# Editing a minibinder against a Bilophila PhoU domain-containing protein

This site posed a problem of mixed chemistry: a long hydrophobic strip across the target's helices, bordered by glutamate and arginine side chains. A binder had to bury the strip while accommodating the charges beside it. The target was a PhoU domain-containing protein from Bilophila, possibly a single domain of it, and the binder was a 94-residue helical minibinder. Binding was never measured; all structures and outcomes came from computational prediction.

Target sequence: MISENLEKCLDVLDKLTKRGNDDIRELAPFIVNEMRREVLRVRELEEDVYRVNHVVFEVRGGLHAEAR

Starting binder: MSKDEKIALKLLNTSLDLLEKMGNKKSKPKKLMKAVDEKFDEAEEVVEELLEDPDEAAIAKSLVKSFKKIFKKFIYLKAKDPDKLKKEMEESQQ

Backbone model:
Amino acid sequence: MISENLEKCLDVLDKLTKRGNDDIRELAPFIVNEMRREVLRVRELEEDVYRVNHVVFEVRGGLHAEAR
Amino acid sequence: MSKDEKIALKLLNTSLDLLEKMGNKKSKPKKLMKAVDEKFDEAEEVVEELLEDPDEAAIAKSLVKSFKKIFKKFIYLKAKDPDKLKKEMEESQQ
């Protein structure tokens, strides 16, 4: 899932921005935190799509086995 | 490298590049806004190129657009409404 990979990338981004002494260092944590919230929202969407696909597969598989 | 890893790294590299530009005192807000648009348009092209499943692509594009909005928000607030920016930062620490 993209969200799982991006959670790891955001951990790297957070560490890199804390080491900087540039003018954005004060803002970077707040930007990263908002990006984390959006990654979590997307993760829920990805998990919902995956869960629906698995439920449909299990229901079709179960109905097929019962009809036999 | 998987398609999911390539997209995540594209977004990481885009975000790093934009943060460096935002930290540069010579960067004007209009130029920063243009860079945000261009960099996230490139990221959407990568998503469309790599993700054939329309449901996966739509989810990834939604994330790209959300990151674009986040960067535009902070560029705008820093340039045009620093008091509101300060209030949001204080509220976020609670």
């Amino acid at each position: 899932m993209i969200s799982e990979n991006l959670e790891k990338c955001l951990d790297v981004l957070d560490k890199l921005t804390k080491r900087g002494n540039d003018d954005i260092r004060e803002l970077a944590p707040f930007i990263v935190n908002e990006m984390r919230r959006e990654v979590l929202r997307v993760r829920e969407l990805e998990e919902d799509v995956y869960r629906v696909n698995h439920v449909v597969f299990e229901v079709r598989g179960g109905l097929h086995a019962e009809a036999r | 490298m998987s398609k999911d890893e390539k997209i995540a790294l594209k977004l990481l590299n885009t975000s790093l590049d934009l943060l460096e530009k935002m930290g540069n005192k010579k960067s004007k807000p209009k130029k920063l806004m243009k860079a945000v648009d261009e960099k996230f348009d490139e990221a959407e092209e990568v998503v469309e190129e790599l993700l054939e499943d329309p449901d996966e692509a739509a989810i990834a594009k939604s994330l790209v657009k959300s990151f674009k909005k986040i960067f535009k928000k902070f560029i705008y607030l820093k340039a045009k409404d620093p008091d509101k920016l300060k209030k949001e930062m204080e509220e976020s620490q609670q």

Each variant was built on the best design so far, the incumbent, and compared with it. All edits were to the binder.

## F67M

Binder Phe67, in helix 3, lay against target Leu6, Met35 and Val39. Scoring F67M suggested poorer binding, and the edit was dropped. Methionine reached only Met35, while binder Ile59 and Leu63 lost target Val42 and Val39, respectively. The broad, rigid ring probably filled this hydrophobic hollow better than a flexible chain.

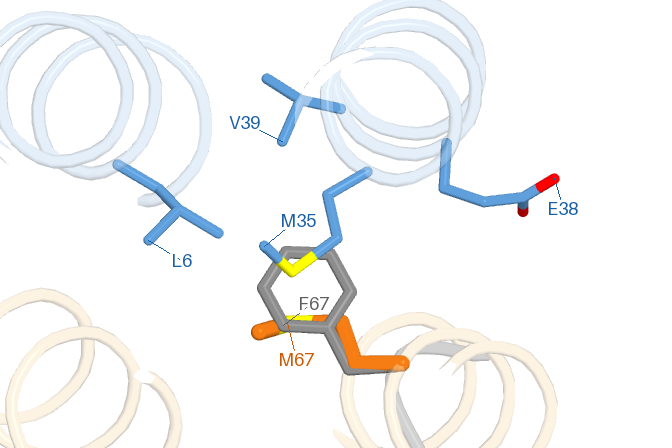
F67M with target Leu6, Met35, Glu38 and Val39; close-ups show the old side chain in gray, the new one in orange and target residues in blue. These views use one predicted model apiece and draw its polar contacts as dashes; the discussion ignores those that don't recur across predictions.

## A8S + S15Y + L63V

In binder helix 1, Ala8 touched target Asn5 and Leu6, and Ser15 grazed Leu13 and Met35. Binder Leu63, in helix 3, met target Leu6, Glu38, Val39 and Val42. In silico, this variant lowered affinity sharply. Ser8 lost target Leu6, and Val63 lost Glu38 and Val39. Tyr15 gained many neighbours and a hydrogen bond to the target's Ala28 backbone, but its bulk may have wedged the helices apart. No edit could be blamed individually.

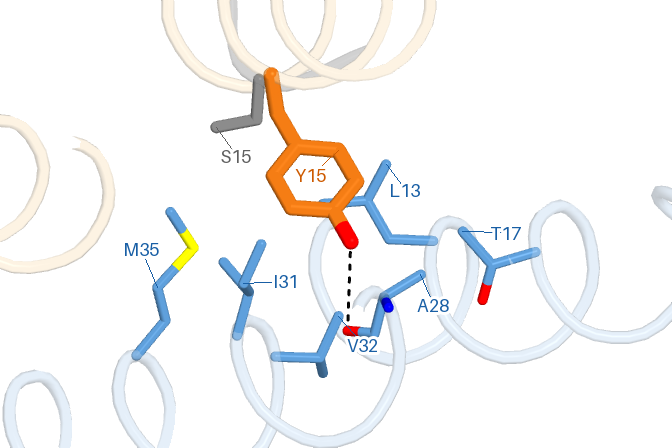
S15Y with target Leu13, Thr17, Ala28, Ile31, Val32 and Met35.

## S15A

Alone, S15A removed the hydroxyl from a binder residue that only brushed target Leu13 and Met35. Interaction was predicted to be essentially unaffected, so serine stayed. Alanine made the same marginal contacts, suggesting that the hydroxyl contributed little.

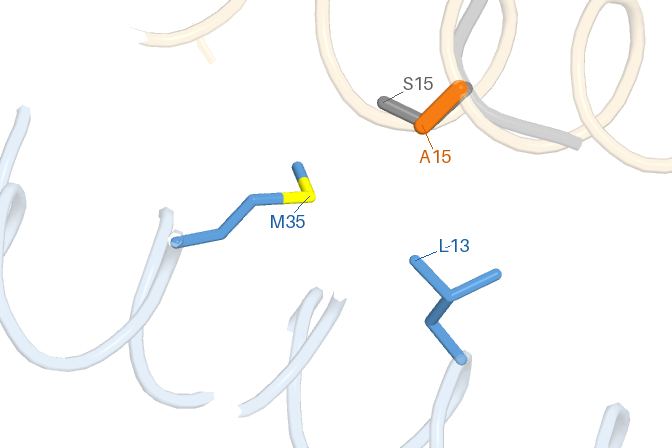
S15A with target Leu13 and Met35.

## L85Y

Binder Leu85, in helix 4, rested on target Leu27. With L85Y, modelled binding was about level with the incumbent, which stood. Tyrosine kept Leu27, and binder Met22 also reached it. This position apparently had room for a ring but little use for one.

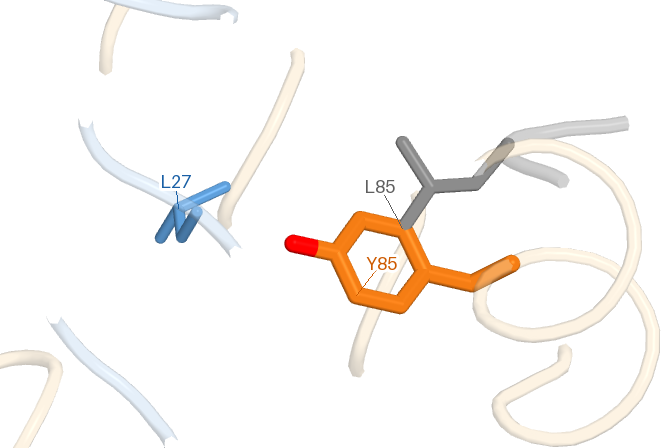
L85Y with target Leu27.

## M89N

Binder Met89, also in helix 4, covered target Glu26, Leu27 and Phe30. With M89N, the binder was expected to bind about as tightly, and the edit was not kept. Asparagine retained only Phe30, which binder Gln93 lost. Tolerance of a shorter, polar residue suggested that these contacts carried little weight.

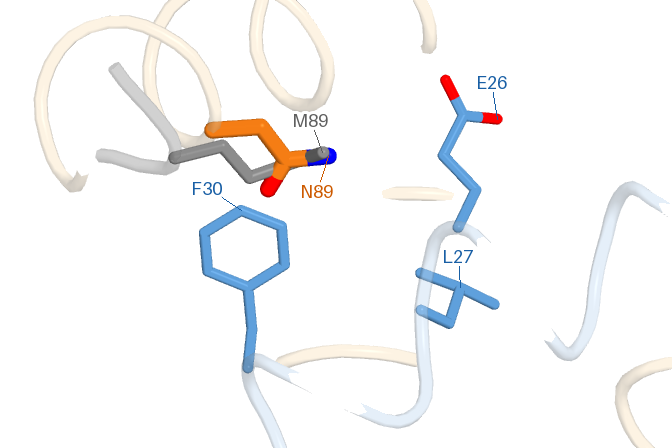
M89N with target Glu26, Leu27 and Phe30.

## L19I

Binder Leu19, in helix 1, touched only target Leu13. Scoring L19I suggested better binding, and this variant became the incumbent. Ile19 kept Leu13 and added target Thr17, Ile24, Ala28 and Ile31, although binder Leu16 lost target Leu16. Branching nearer the backbone probably let a side chain of the same size fit this largely hydrophobic corner more closely.

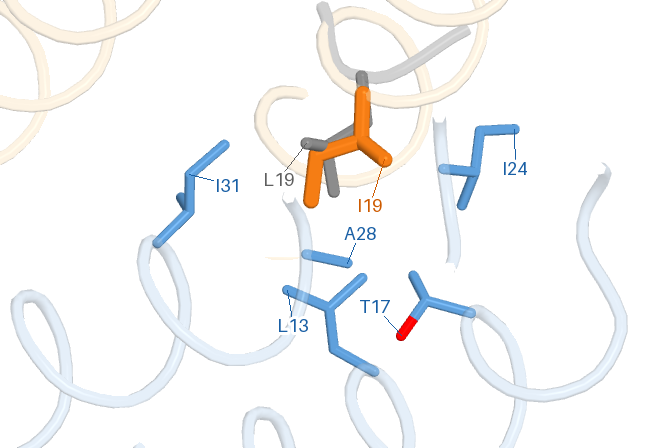
L19I with target Leu13, Thr17, Ile24, Ala28 and Ile31.

## A8P + G23E + Q93N

Binder Ala8 sat against target Asn5 and Leu6, Gly23 made a backbone hydrogen bond to target Asn21, and Gln93 touched target Phe30. In silico, affinity fell steeply. Pro8 added target Ile2 and Asn93 kept Phe30, but Glu23 exchanged the hydrogen bond for contact with target Ile24, and binder Ile19 lost target Ile31. Proline may have distorted helix 1, or the lost glycine may have mattered; the variant did not separate these effects.

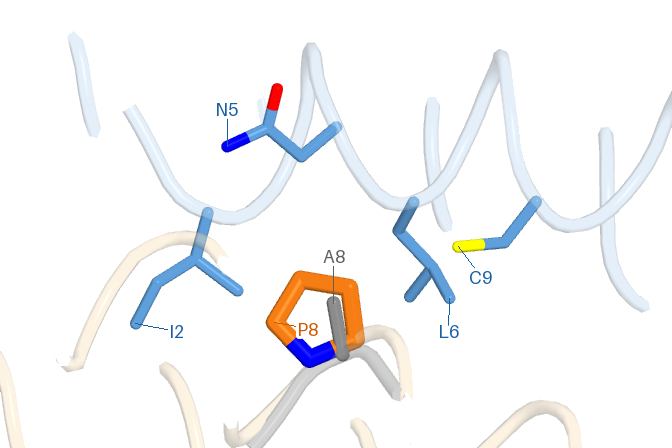
A8P with target Ile2, Asn5, Leu6 and Cys9.

## S15M

In the incumbent, binder Ser15 touched target Met35. Under S15M, interaction was predicted to be disfavoured. Methionine reached target Leu10, Leu13 and Met35, but binder Ile19 and Phe71 both lost target Ile31. Since alanine had been tolerated, size was the likely problem: the longer chain appeared to displace useful packing nearby.

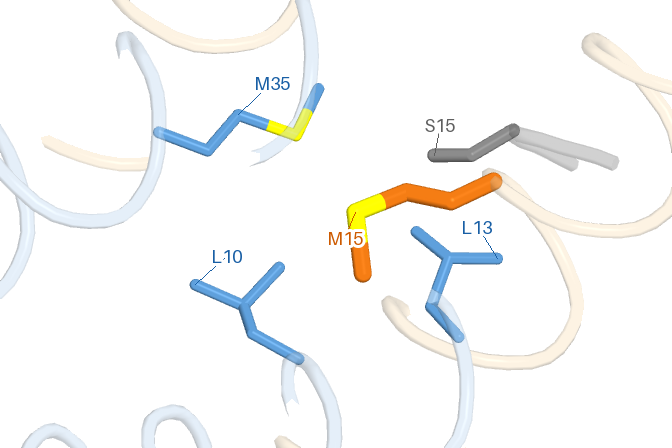
S15M with target Leu10, Leu13 and Met35.

## A8G + L12P + S66V

Binder Ala8 contacted target Asn5 and Leu6, Leu12 contacted Cys9 and Leu13, and Ser66 hydrogen-bonded to Glu38 and Arg41. Modelled binding for this variant was far below the incumbent's. The complex could not be placed reliably, so no new contacts could be read. Glycine and proline both tend to destabilize helices, and valine lacks serine's hydroxyl; any of these could have contributed.

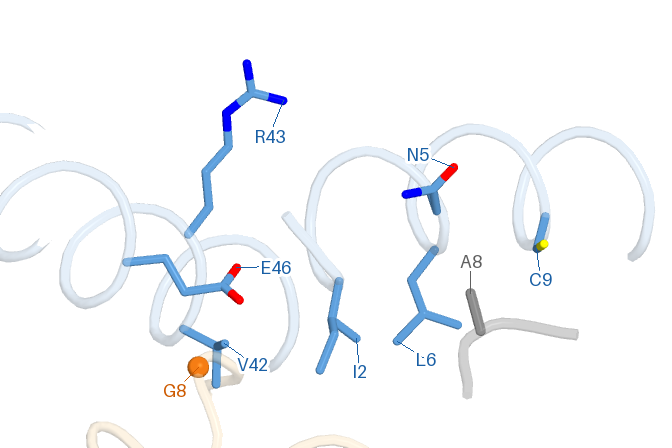
A8G, with the variant laid onto the earlier design's pose, near target Ile2, Asn5, Leu6 and Cys9.

## L16I

Binder Leu16, in helix 1, leaned on target Leu13. With L16I, the binder was expected to bind less tightly. Isoleucine touched target Leu16 instead, and binder Ile19 lost target Ile31. The swap that had helped at position 19 apparently shifted the packing unfavourably one turn away, so the value of branching depended on local shape.

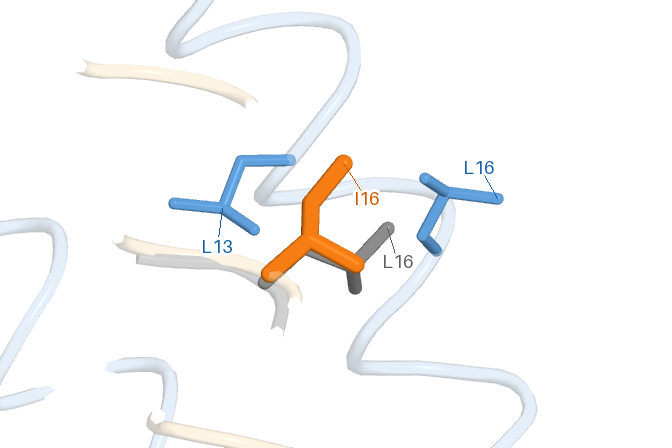
L16I with target Leu13 and Leu16.

## M22K

Binder Met22, near the end of helix 1, lay on target Ile31. Scoring M22K suggested much poorer binding. Lysine found no stable partner, binder Ile19 lost target Ile31, and binder Gly23 lost its hydrogen bond to target Asn21. A new salt bridge from binder Glu20 to target Arg25 did not compensate. The cost of burying a charge probably pushed this end of the helix off its hydrophobic patch.

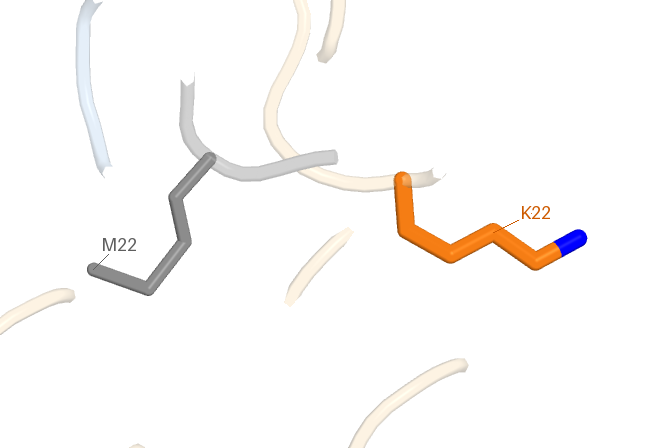
M22K, with the old binder laid onto the new pose and no target residue close enough to be drawn.

## E5R

Binder Glu5, early in helix 1, only skimmed target Asn5. In silico, E5R left affinity about the same, and it was not adopted. Arginine was equally peripheral, which probably explained why reversing the charge mattered so little.

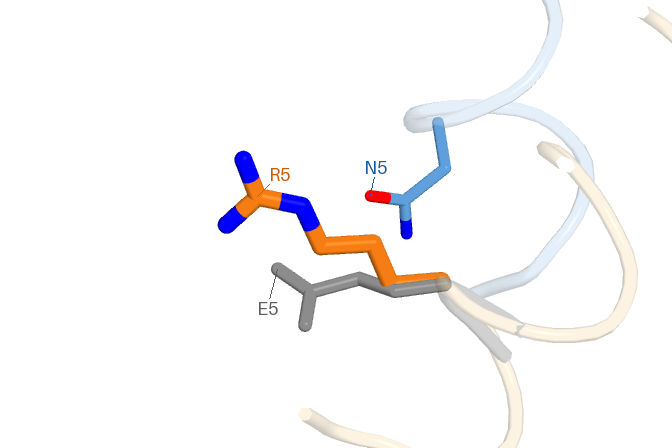
E5R with target Asn5.

## A8F + L63I + Q93R

Binder Ala8 adjoined target Asn5 and Leu6, Leu63 spanned Leu6, Glu38, Val39 and Val42, and Gln93 met Phe30. Under this variant, interaction was predicted to be strongly disfavoured. Phe8 moved to target Lys8 and Cys9, Ile63 lost Val39, and Arg93 kept Phe30. Binder Asp4 also let go of target Met1 and Ile2. A ring too large for alanine's space could have lifted the start of helix 1, though that edit was not isolated.

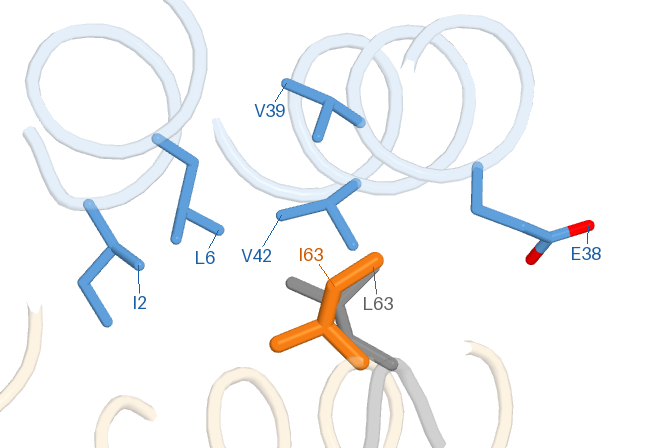
L63I with target Ile2, Leu6, Glu38, Val39 and Val42.

## K78W

Binder Lys78, in helix 3, lay along target Leu27. With K78W, modelled binding was down against the incumbent. Tryptophan contacted target Ile24 instead, while the binder lost both Ile19's contact with target Ile31 and Gly23's bond to target Asn21. The bulky indole may have crowded the end of helix 1.

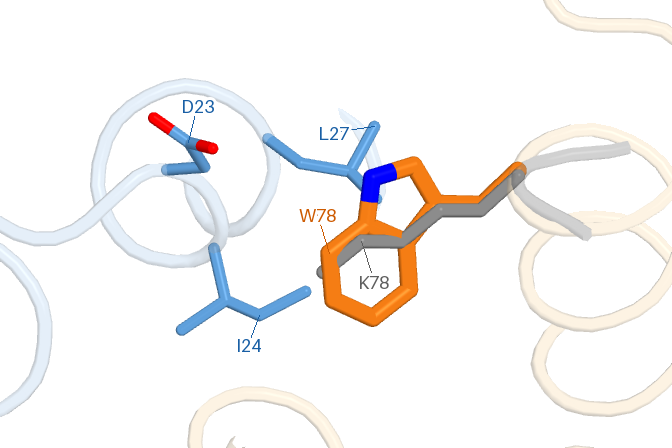
K78W with target Asp23, Ile24 and Leu27.

## E5R + A8Q + K78I

Binder Glu5 grazed target Asn5, Ala8 touched Asn5 and Leu6, and Lys78 touched Leu27. With these edits, the binder was expected to bind far less tightly. Arg5 had no lasting contact, Ile78 kept target Leu27, and Gln8 hydrogen-bonded to the backbone of target Ile2 and Glu4. However, binder Leu11, Ile19 and Ile59 lost target Leu6, Ile31 and Val42, respectively. E5R had been neutral alone, so suspicion fell on the other edits, perhaps on glutamine's bulk.

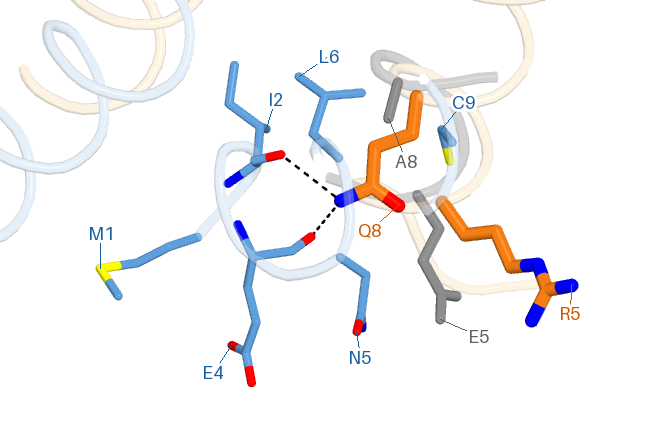
A8Q and E5R with target Met1, Ile2, Glu4, Asn5, Leu6 and Cys9.

## S15L + F67A + I70R

Target Met35 was shared by binder Ser15, Phe67 and Ile70, with Phe67 also covering Leu6 and Val39, and Ile70 touching Glu34. Scoring this variant suggested much poorer binding. Leu15 shifted to target Leu13, Ala67 kept only Met35, and Arg70 left Met35, touching Phe30 and forming a salt bridge with Glu34. The ion pair probably could not repay the lost hydrophobic packing, although the individual costs were unknown.

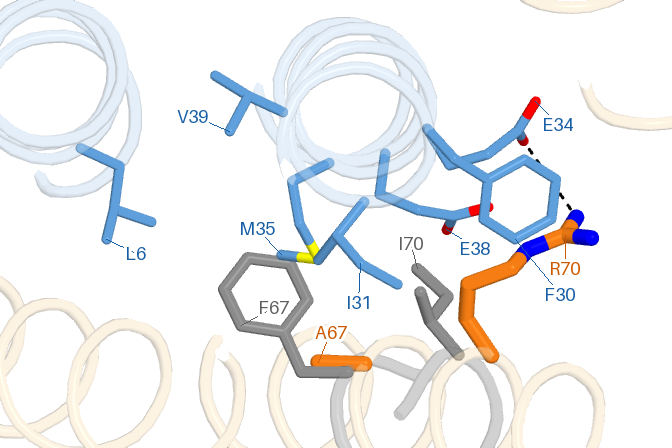
I70R and F67A with target Leu6, Phe30, Glu34, Met35 and Val39.

## G23S

Binder Gly23, at the end of helix 1, hydrogen-bonded through its backbone to Asn21 in a target loop. In silico, G23S lowered affinity. Serine touched target Ile24 in place of that bond, and binder Ile19 lost target Ile31. Glutamate had done the same earlier, suggesting that the close backbone approach left little room for a side chain.

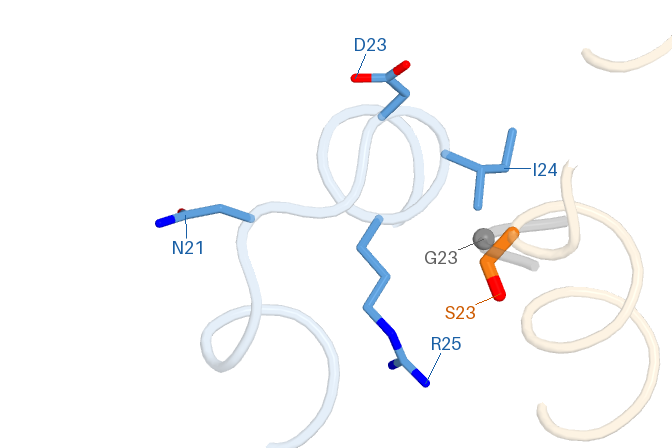
G23S with target Asn21, Asp23, Ile24 and Arg25.

## L12F + E56L + F74D

Binder Leu12 touched target Cys9 and Leu13. In helix 3, Glu56 had no consistent partner, and Phe74 covered target Phe30, Ile31 and Glu34. Under this variant, interaction was predicted to be favoured, and it became the incumbent with all three edits.

Phe12 kept its neighbours and added target Val12, while Leu56 extended the interface onto target Val49 and Tyr50. Asp74 kept Phe30 but lost Ile31 and placed a negative charge near Glu34. Binder Leu85 and Glu88 also settled against target Phe30. The added hydrophobic burial plausibly outweighed a penalty from aspartate, but no edit was tested alone.

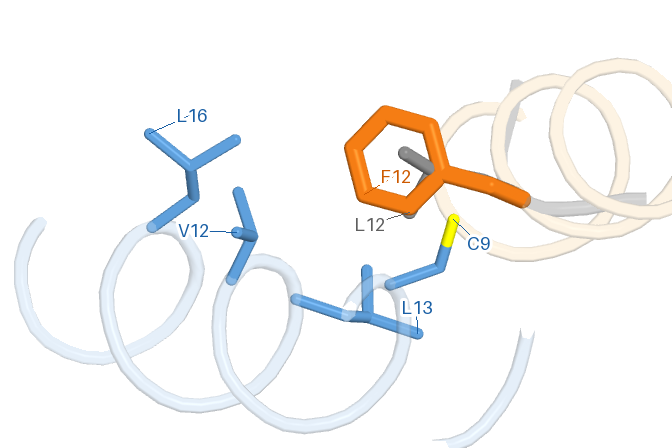
L12F with target Cys9, Val12, Leu13 and Leu16.

## S92M

Binder Ser92, near the end of helix 4, touched target Phe30. With S92M, modelled binding was roughly flat against the incumbent, so serine remained. Methionine additionally reached target Asn33, Glu34 and Arg37, but these polar neighbours probably offered a hydrophobic chain little.

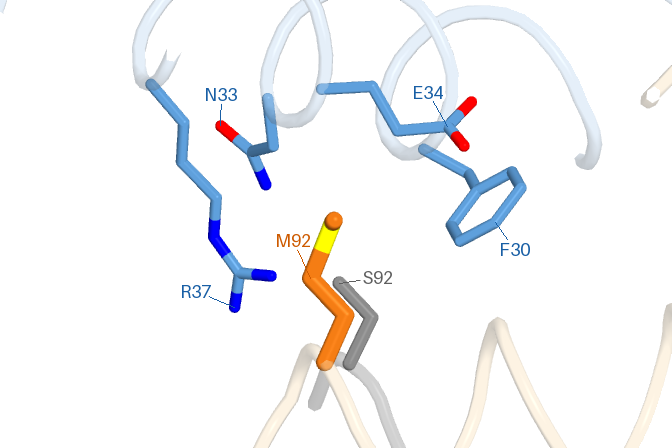
S92M with target Phe30, Asn33, Glu34 and Arg37.

## The final design

The best design carried L12F + L19I + E56L + F74D. It was predicted to bind far better than the starting binder, with a confidently modelled interface.

Final binder: MSKDEKIALKLFNTSLDLIEKMGNKKSKPKKLMKAVDEKFDEAEEVVEELLEDPDLAAIAKSLVKSFKKIFKKDIYLKAKDPDKLKKEMEESQQ

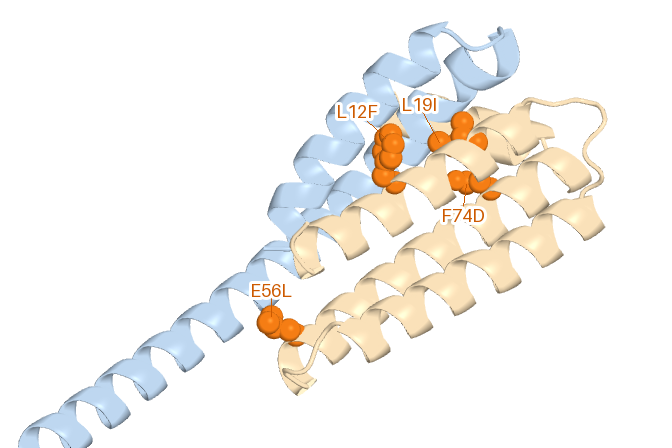
The final complex, with the target in pale blue, the binder in pale orange and side chains that differ from the start as orange spheres.

## What the target wanted

The predictions favoured closely fitted hydrophobic side chains on binder helices 1 and 3: Leu16 on target Leu13, Ile19 and Met22 on Ile31, and aromatic Phe67 across Leu6, Met35 and Val39. Many weaker variants lost the contact between binder Ile19 and target Ile31. Binder Phe12 and Leu56 extended the hydrophobic coverage, though their support came only from a combined variant, and Leu63 was replaced only in combinations that fared badly.

Small residues were favoured where the chains came close: serine or alanine at binder position 15, glycine at 23, and probably alanine at 8, whose replacements all came in much weaker combined variants. At the polar border, the final model retained hydrogen bonds from binder Ser62 to target Arg41 and from Ser66 to Glu38 and Arg41, plus a salt bridge from Lys73 to Glu34. None was tested alone.

Single edits at binder position 5 and in helix 4 made little predicted difference. The predictions argued against lysine at 22, tryptophan at 78, bulk at 15 and, less directly, proline within helix 1. New contacts generally did not pay when they came at the expense of the central hydrophobic packing.